The binder covers a largely helical surface of an endonuclease VII domain-containing protein from Pseudonocardiaceae, where tyrosines sit among charged side chains along one helix and the loop that follows it. None of these binders has been made or tested, so every structure and outcome here is a prediction.

Target sequence: MSRERYHRTLADQRDRRYRSRYGISSEQVDLLRYEQGYCCAICGRAESDLTQGLVVDHCHITDTVRALLCTTCNAGIGQFQDSPDLLRAAVAYLARADELIATYESERDYE

Starting minibinder, 85 residues: MLYEEFKKLSIKEKIKRVKKLIKLIEKAIKSKNKGTKEQKEELKEITKEFEEEKDDEEKMKYIIRLMSLIYKIFGKKEVEEIDKQ

Structure prediction before any mutation:
């Protein structure tokens, strides 16, 4: 009796924390884990391979949960201000850096 | 369990697959001494609720809870190896 009540109270506290912080239930978090195949939605690493598991990615502007991510991916998109435009610019930068290296190597051959 | 294939299954096929998986997982827990006491008790409770629920669509919430707990106990790789049995 008291252990069952204690266990249900802890589950209620977890659910209340998710609802308060992110506006979703613990059942909705488990659904996301299931739908994502227990992997980070960006990099695909399994939650069982992650020390911190998966964390909730929450958009503060729309006040919605997008998905569950590893801490690295979550922090990474946050450093780019959750901006697809900034992320696209970073992708283009990385691609251009590779092209510049190839150009430099070709120009070295002139001498 | 190959995750993309499981998601494509009908609810009745999902139920049959989960019943088989539960038996394999219970054997693996015992033989490998996996899971905390609390996790093992929760697994039994959810399994009972899953089996007692008569509405197939309502069983889906128990399936999601069972899968979540199983993946927490074993991890993705080991669950998929057990499911191949």
């Amino acid at each position: 009796m008291s252990r069952e009540r204690y266990h249900r109270t802890l589950a209620d506290q977890r659910d209340r924390r998710y609802r308060s912080r992110y506006g979703i239930s613990s059942e909705q978090v488990d659904l996301l884990r299931y739908e994502q195949g227990y992997c980070c939605a960006i990099c695909g690493r399994a939650e069982s391979d992650l020390t911190q598991g998966l964390v909730v990615d929450h958009c503060h502007i729309t006040d919605t949960v997008r998905a569950l991510l590893c801490t690295t991916c979550n922090a990474g998109i946050g450093q780019f201000q959750d901006s697809p435009d900034l992320l696209r610019a970073a992708v283009a930068y990385l691609a251009r850096a590779d092209e510049l290296i190839a150009t430099y190597e070709s120009e070295r051959d002139y001498e | 369990m190959l995750y993309e294939e499981f998601k494509k299954l009908s609810i009745k096929e999902k139920i049959k697959r989960v019943k088989k998986l539960i038996k394999l997982i219970e054997k693996a827990i015992k033989s490998k001494n996996k899971g905390t006491k609390e996790q093992k008790e929760e697994l039994k409770e959810i399994t009972k609720e899953f089996e007692e629920e008569k509405d197939d669509e309502e069983k889906m919430k128990y399936i999601i809870r069972l899968m979540s707990l199983i993946y927490k106990i074993f991890g993705k790789k080991e669950v998929e190896e057990i499911d191949k049995q």

In the starting design, binder helix 1 sets Y3 and F6 against target Y34, while binder Y3 and K7 hydrogen-bond to the backbone of target E35. From binder helix 4, M60 and I64 also meet target Y34, S68 hydrogen-bonds to target D30 and R33, Y71 rests against target Y38, and K72 lies near target R33. Binder K76, in helix 5, reaches target loop residues G37, C39 and A46.

Every mutation is in the binder, and each mutant is built on and compared with the incumbent, the best design so far.

## Mutant 1: S68K and K72D

If S68K and K72D were made, binding would probably be severely compromised. The mutant has no reliable pose. Aspartate at 72 should relieve the repulsion with target R33, but lysine at 68 puts a new positive charge beside it and replaces the serine bonded to target D30 and R33. The two effects cannot be separated.

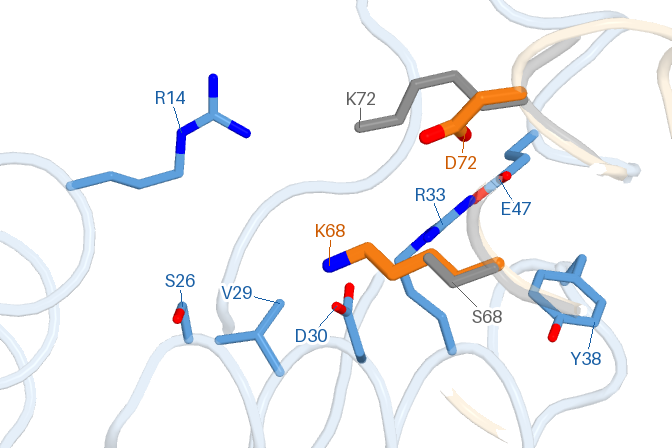
S68K and K72D laid onto the earlier pose near target D30 and R33, with old side chains gray, new ones orange and target residues blue. Each close-up shows one of several predicted models, with close polar atoms joined by dashes; the description keeps to bonds found in a majority of the models.

## Mutant 2: F6Y

The predicted interaction between the target and the F6Y variant suffers badly. Binder F6 lies against target Y34, and adding just a hydroxyl leaves no dependable pose. The site may lack room or a partner for a polar ring tip.

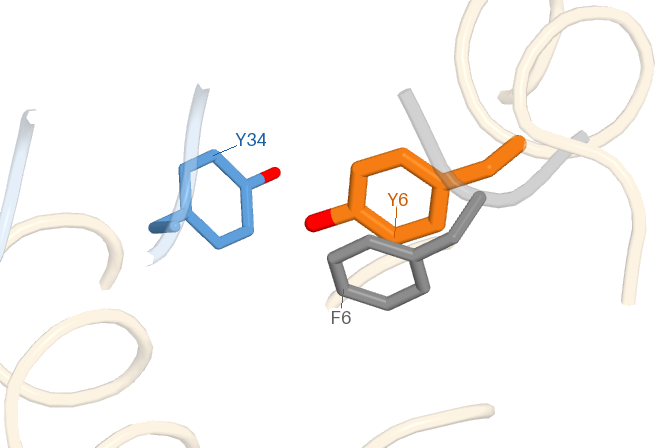
F6Y laid onto the earlier pose, beside target Y34.

## Mutant 3: S68D

Our model suggests that S68D greatly hinders recognition of the target. No convincing placement emerges. Serine hydrogen-bonds to target D30 and R33; aspartate might suit the arginine, but it is larger and presumably repels D30.

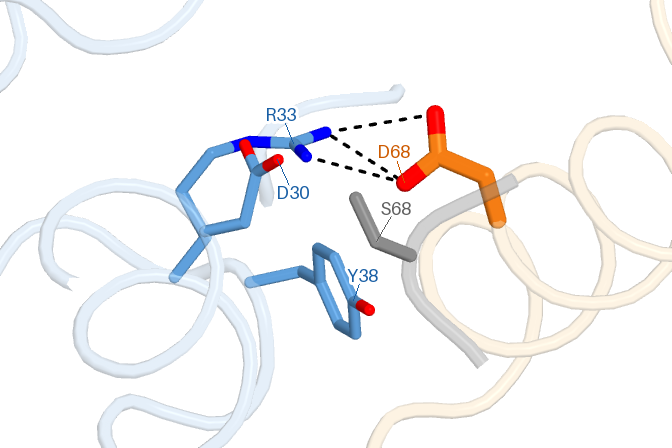
S68D with target D30, R33 and Y38.

## Mutant 4: K7H

Per the model, K7H probably lowers affinity for the target. The lysine's hydrogen bond to the backbone of target E35 disappears, and the binder takes a different pose, with histidine against target E27, D30 and L31. Lysine's reach may help hold helix 1 in register.

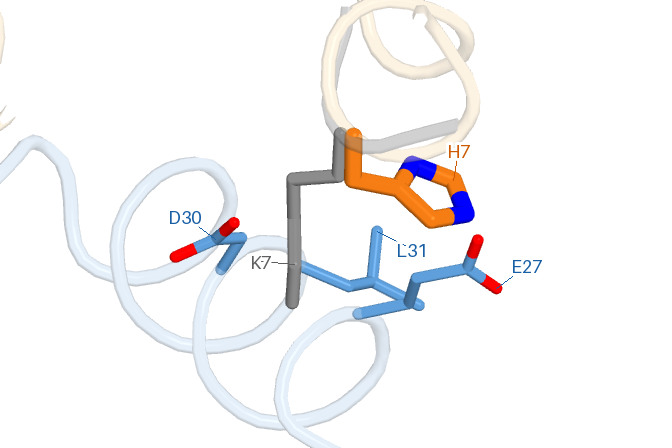
K7H with the old binder laid onto the new pose, near target E27, D30 and L31.

## Mutant 5: S68A and K76P

Honestly, the mutant with S68A and K76P looks like a long step backward in predicted binding. Its position on the target is uncertain. Alanine lacks the hydroxyl that serves target D30 and R33, while proline removes the long side chain reaching the target loop and may distort helix 5. Either could be responsible.

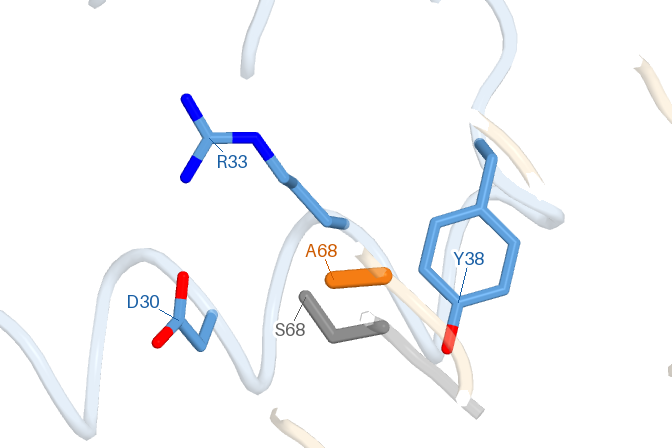
S68A beside target D30, R33 and Y38.

## Mutant 6: Y71K and K72E

With Y71K and K72E in place, binding would probably be much weaker. The binder finds no settled pose. Glutamate could in principle pair with target R33, but the ring against target Y38 is lost at the same time, so neither mutation can be judged alone.

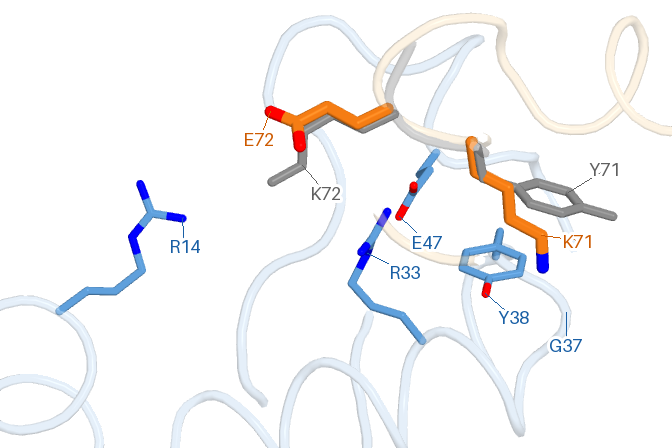
Y71K and K72E laid onto the earlier pose, near target R14, R33 and Y38.

## Mutant 7: Y71L

The modelled interaction with the Y71L variant suffers heavily. Here the ring facing target Y38 is the only thing changed, and no trustworthy pose remains. Hydrophobicity alone seems insufficient in this setting, perhaps because leucine fits a tyrosine less well than a flat ring does.

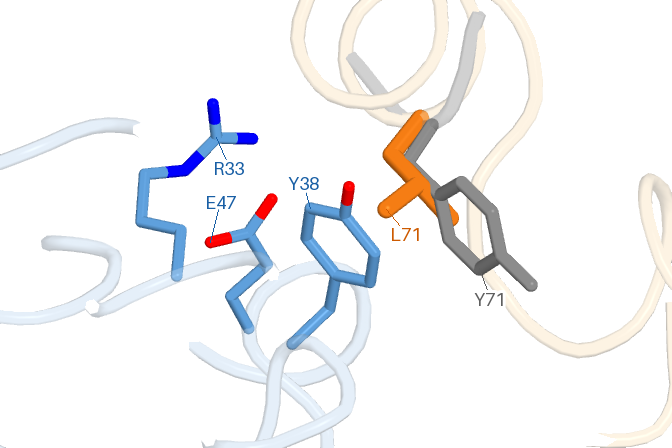
Y71L laid onto the earlier pose, with target R33, Y38 and E47.

## Mutant 8: L2K

Our model suggests that L2K enhances recognition of the target. Neither leucine nor lysine at this loop position makes a lasting target contact. Nearby, binder Y3 gains contact with target Y38, and binder K7 with target E35, so the benefit appears indirect, by a route the contacts do not reveal. L2K is carried forward in the new incumbent.

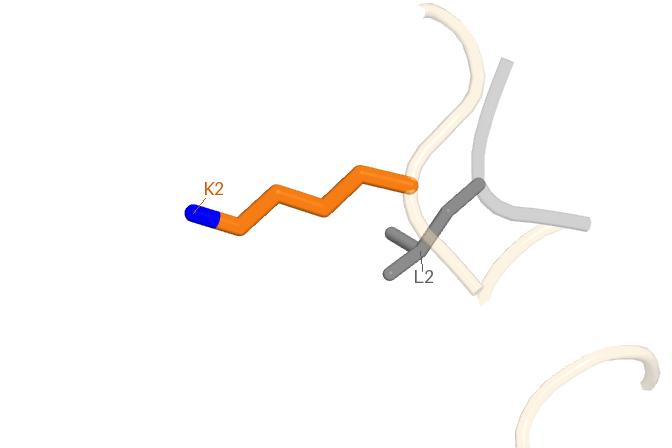
L2K, with no target residue close enough to be drawn.

## Mutant 9: K7H on the L2K background

Per the model, K7H probably lowers affinity sharply on this background. The incumbent's K7 lies along target E35, forms a salt bridge with it and hydrogen-bonds to its backbone. Histidine, shorter and mostly neutral, is unlikely to do all that, and the mutant cannot be placed reliably.

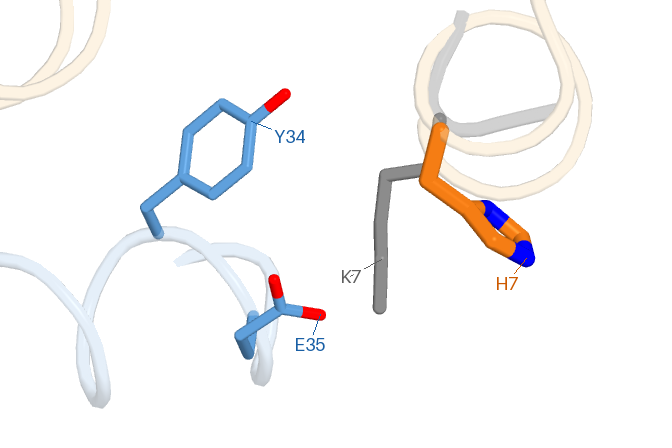
K7H laid onto the earlier pose, beside target Y34 and E35.

## Mutant 10: K72Y

The K72Y mutant looks like an improvement in predicted binding. Lysine holds a positive charge close to target R33, whereas tyrosine rests against that arginine, plausibly trading repulsion for a favorable contact between ring and cation. Binder K76 also gains a backbone hydrogen bond to target S48. The incumbent now carries L2K and K72Y.

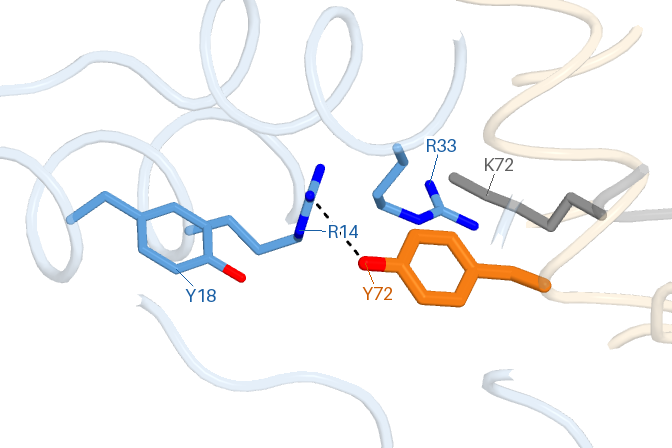
K72Y among target R14, Y18 and R33.

## Mutant 11: Y72W

If Y72W were made, binding would probably be compromised. Tryptophan still meets target R33. Elsewhere, binder E42 gains a salt bridge with target R14, while binder M67 loses contact with target Y34. The larger ring may nudge helix 4 out of its fit.

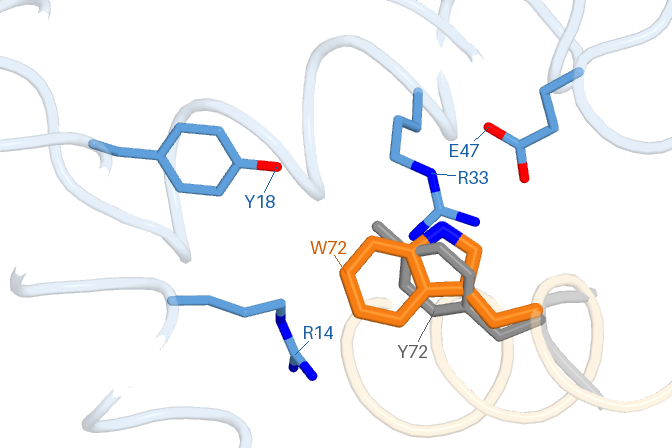
Y72W with target R14, Y18, R33 and E47.

## Mutant 12: K76R

The computed interaction between the target and the K76R variant suffers. Arginine keeps the hydrogen bond to the backbone of target G37 but gives up target C39, A46 and S48. Binder K7 also loses its close fit against target E35, though binder E42 pairs with target R14. Keeping the charge at 76 is apparently not enough.

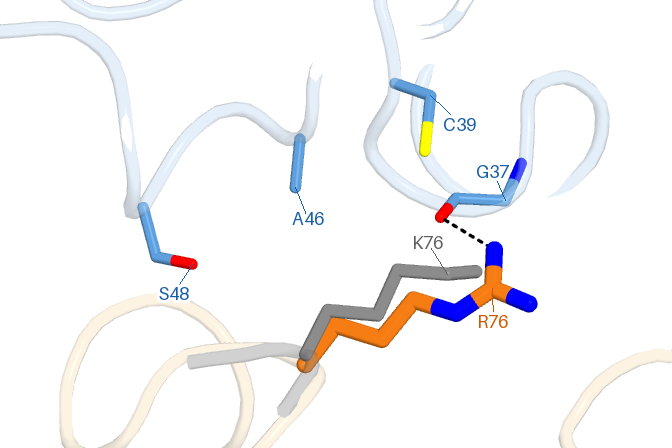
K76R near target G37, C39, A46 and S48.

## Mutant 13: E38H

Our model suggests that E38H strongly hinders recognition. Binder E38, in helix 3, leans on target L10; the histidine instead touches and hydrogen-bonds to the target's H7. Binder M60 replaces M67 against target Y34. These exchanges do not readily explain so large a loss.

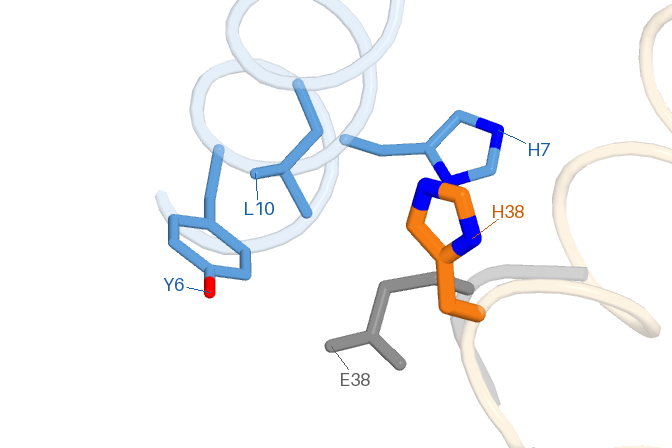
Binder mutation E38H with target Y6, H7 and L10.

## Mutant 14: M67Y and Y71V

Per the model, M67Y with Y71V probably leaves affinity about the same. Binder position 67 turns from target Y34 to target Y38, which valine also touches, and binder M60 takes up Y34. Binder S68 trades side-chain hydrogen bonds with target D30 and R33 for bonds to Y38, and binder K76 loses target C39. The new ring may compensate for the one removed. The incumbent stays.

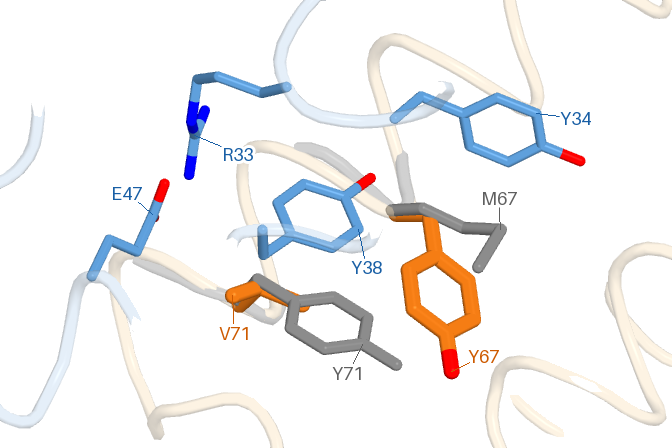
M67Y and Y71V beside target R33, Y34 and Y38.

## Mutant 15: K61R and S68N

Frankly, the mutant with K61R and S68N looks like a major setback in the prediction. Binder position 61, previously without a steady partner, gains a salt bridge with target E27. Asparagine bonds to target Y38 and the backbone of target D30, but only rests against target R33, and binder K76 loses target C39. Extra bulk at 68 is a plausible cause, though not an isolated one.

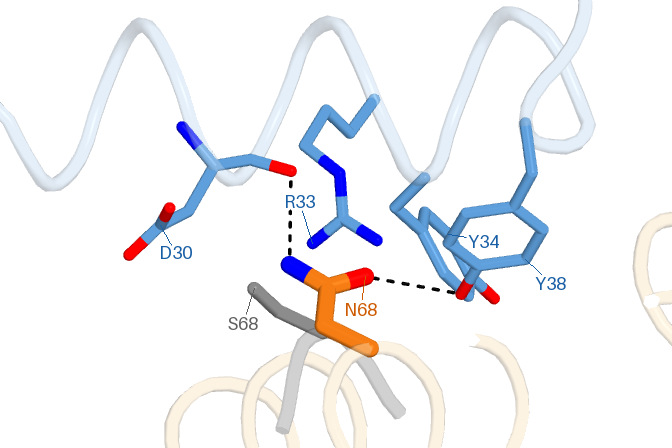
S68N among target D30, R33, Y34 and Y38.

## Mutant 16: Y3H and Y71H

If Y3H and Y71H were made, binding would probably be improved. Both histidines keep the tyrosines' partners: target Y34, G37 and Y38 for position 3, and target Y38 for position 71. Binder E42 gains a salt bridge with target R14, and binder M60 replaces M67 against Y34. Smaller rings may seat the binder better, but neither earns the credit alone. Both join L2K and K72Y in the incumbent.

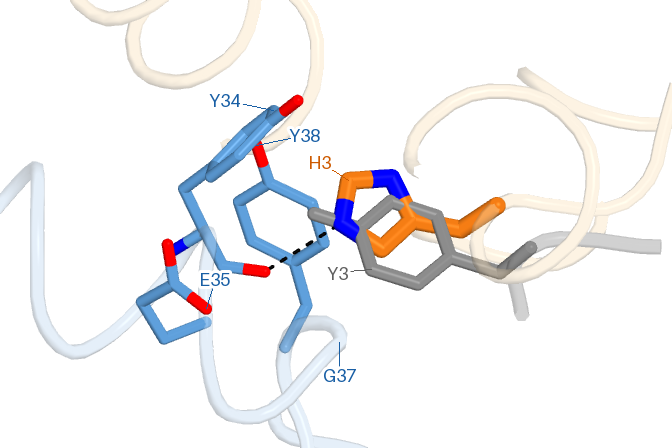
Y3H with target Y34, E35, G37 and Y38.

## Mutant 17: G75S and K76L

The predicted interaction is essentially unaffected by G75S with K76L. Binder loop position 75 only grazes target S48 either way. Leucine gives up target G37 and C39 but keeps the contact with target A46 and the backbone bond to S48, suggesting that a charge at 76 is dispensable here. Neither mutation is kept.

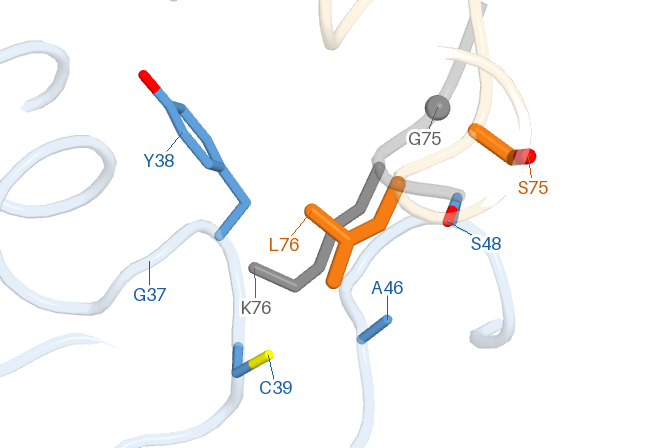
G75S and K76L near target G37, C39, A46 and S48.

## Mutant 18: H3Y and K76H

Our model suggests that H3Y with K76H hinders recognition of the target. The restored tyrosine makes the same contacts as binder H3, while histidine at 76 retains only the backbone bond to target S48. Binder K7 and M60 lose their close fit with target E35 and Y34, respectively, despite a new salt bridge from binder K77 to target D49. The looser hold on the loop may matter, but the reversion could contribute too.

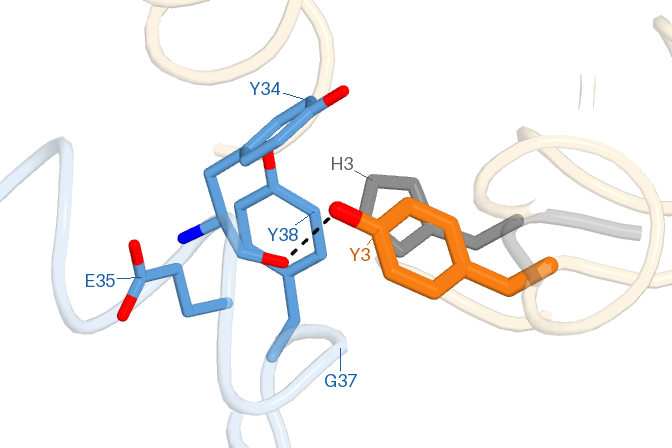
H3Y beside target Y34, E35, G37 and Y38.

## Mutant 19: H71E

Per the model, H71E probably lowers affinity drastically. The ring against target Y38 is gone, and no credible pose remains. Glutamate offers no aromatic face and might also be repelled by nearby target E47.

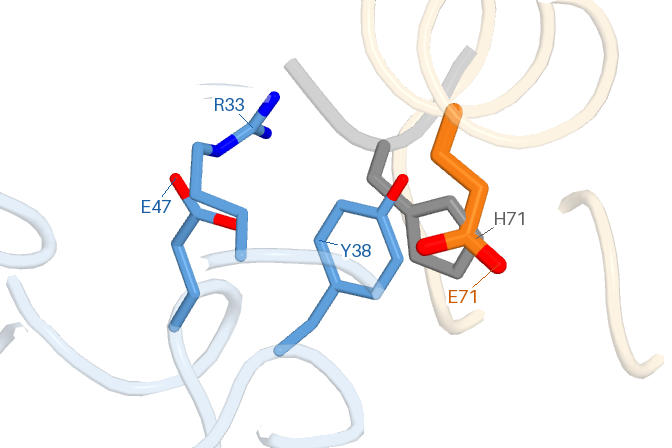
H71E with target R33, Y38 and E47.

## The resulting design

The best design is mutant 16, carrying L2K, Y3H, Y71H and K72Y. It is predicted to bind far better than the starting design, with moderate confidence in the modelled interface.

Final sequence: MKHEEFKKLSIKEKIKRVKKLIKLIEKAIKSKNKGTKEQKEELKEITKEFEEEKDDEEKMKYIIRLMSLIHYIFGKKEVEEIDKQ

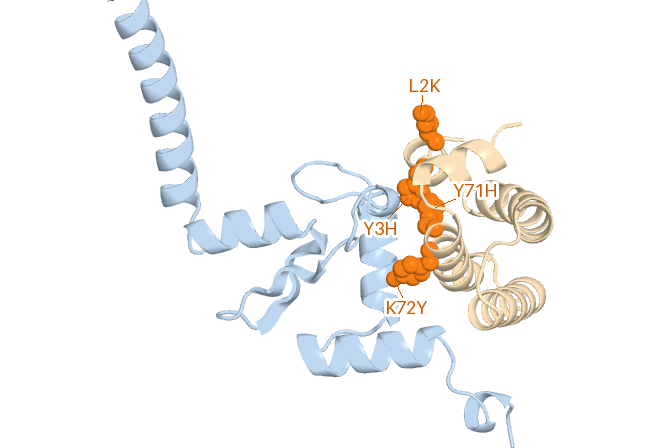
The whole final complex, with the target pale blue, the binder pale orange and side chains that differ from the start as orange spheres.

## What this target wants

The predictions favor a binder that surrounds target Y34 and Y38. Binder H3, F6, K7, M60 and I64 gather around Y34, with phenylalanine preferred to tyrosine at 6. At 7, lysine also engages target E35 and outperforms histidine on both backgrounds. Target Y38 seems to want a ring nearby: histidine at 71, paired with histidine at 3, fares best, while leucine and glutamate fare poorly. Valine is tolerated there when tyrosine arrives at 67.

Beside target D30 and R33, the predictions favor a small, polar serine at binder position 68. Every mutant replacing it does far worse, although only S68D tests the position alone. At 72, tyrosine suits R33 better than like-charged lysine or bulkier tryptophan. At 76, the preference seems to be for a side chain that stays against target A46, as lysine and leucine do and arginine and histidine do not. Lysine at binder position 2 and glutamate at binder position 38 are also favored, for less clear reasons.

Avoid judging a mutation by a new salt bridge alone. The pairing of binder E42 with target R14 appears in both better and worse mutants, and the predictions appear to reward the fit around the target's tyrosines, R33 and the adjoining loop more than an added charge pair.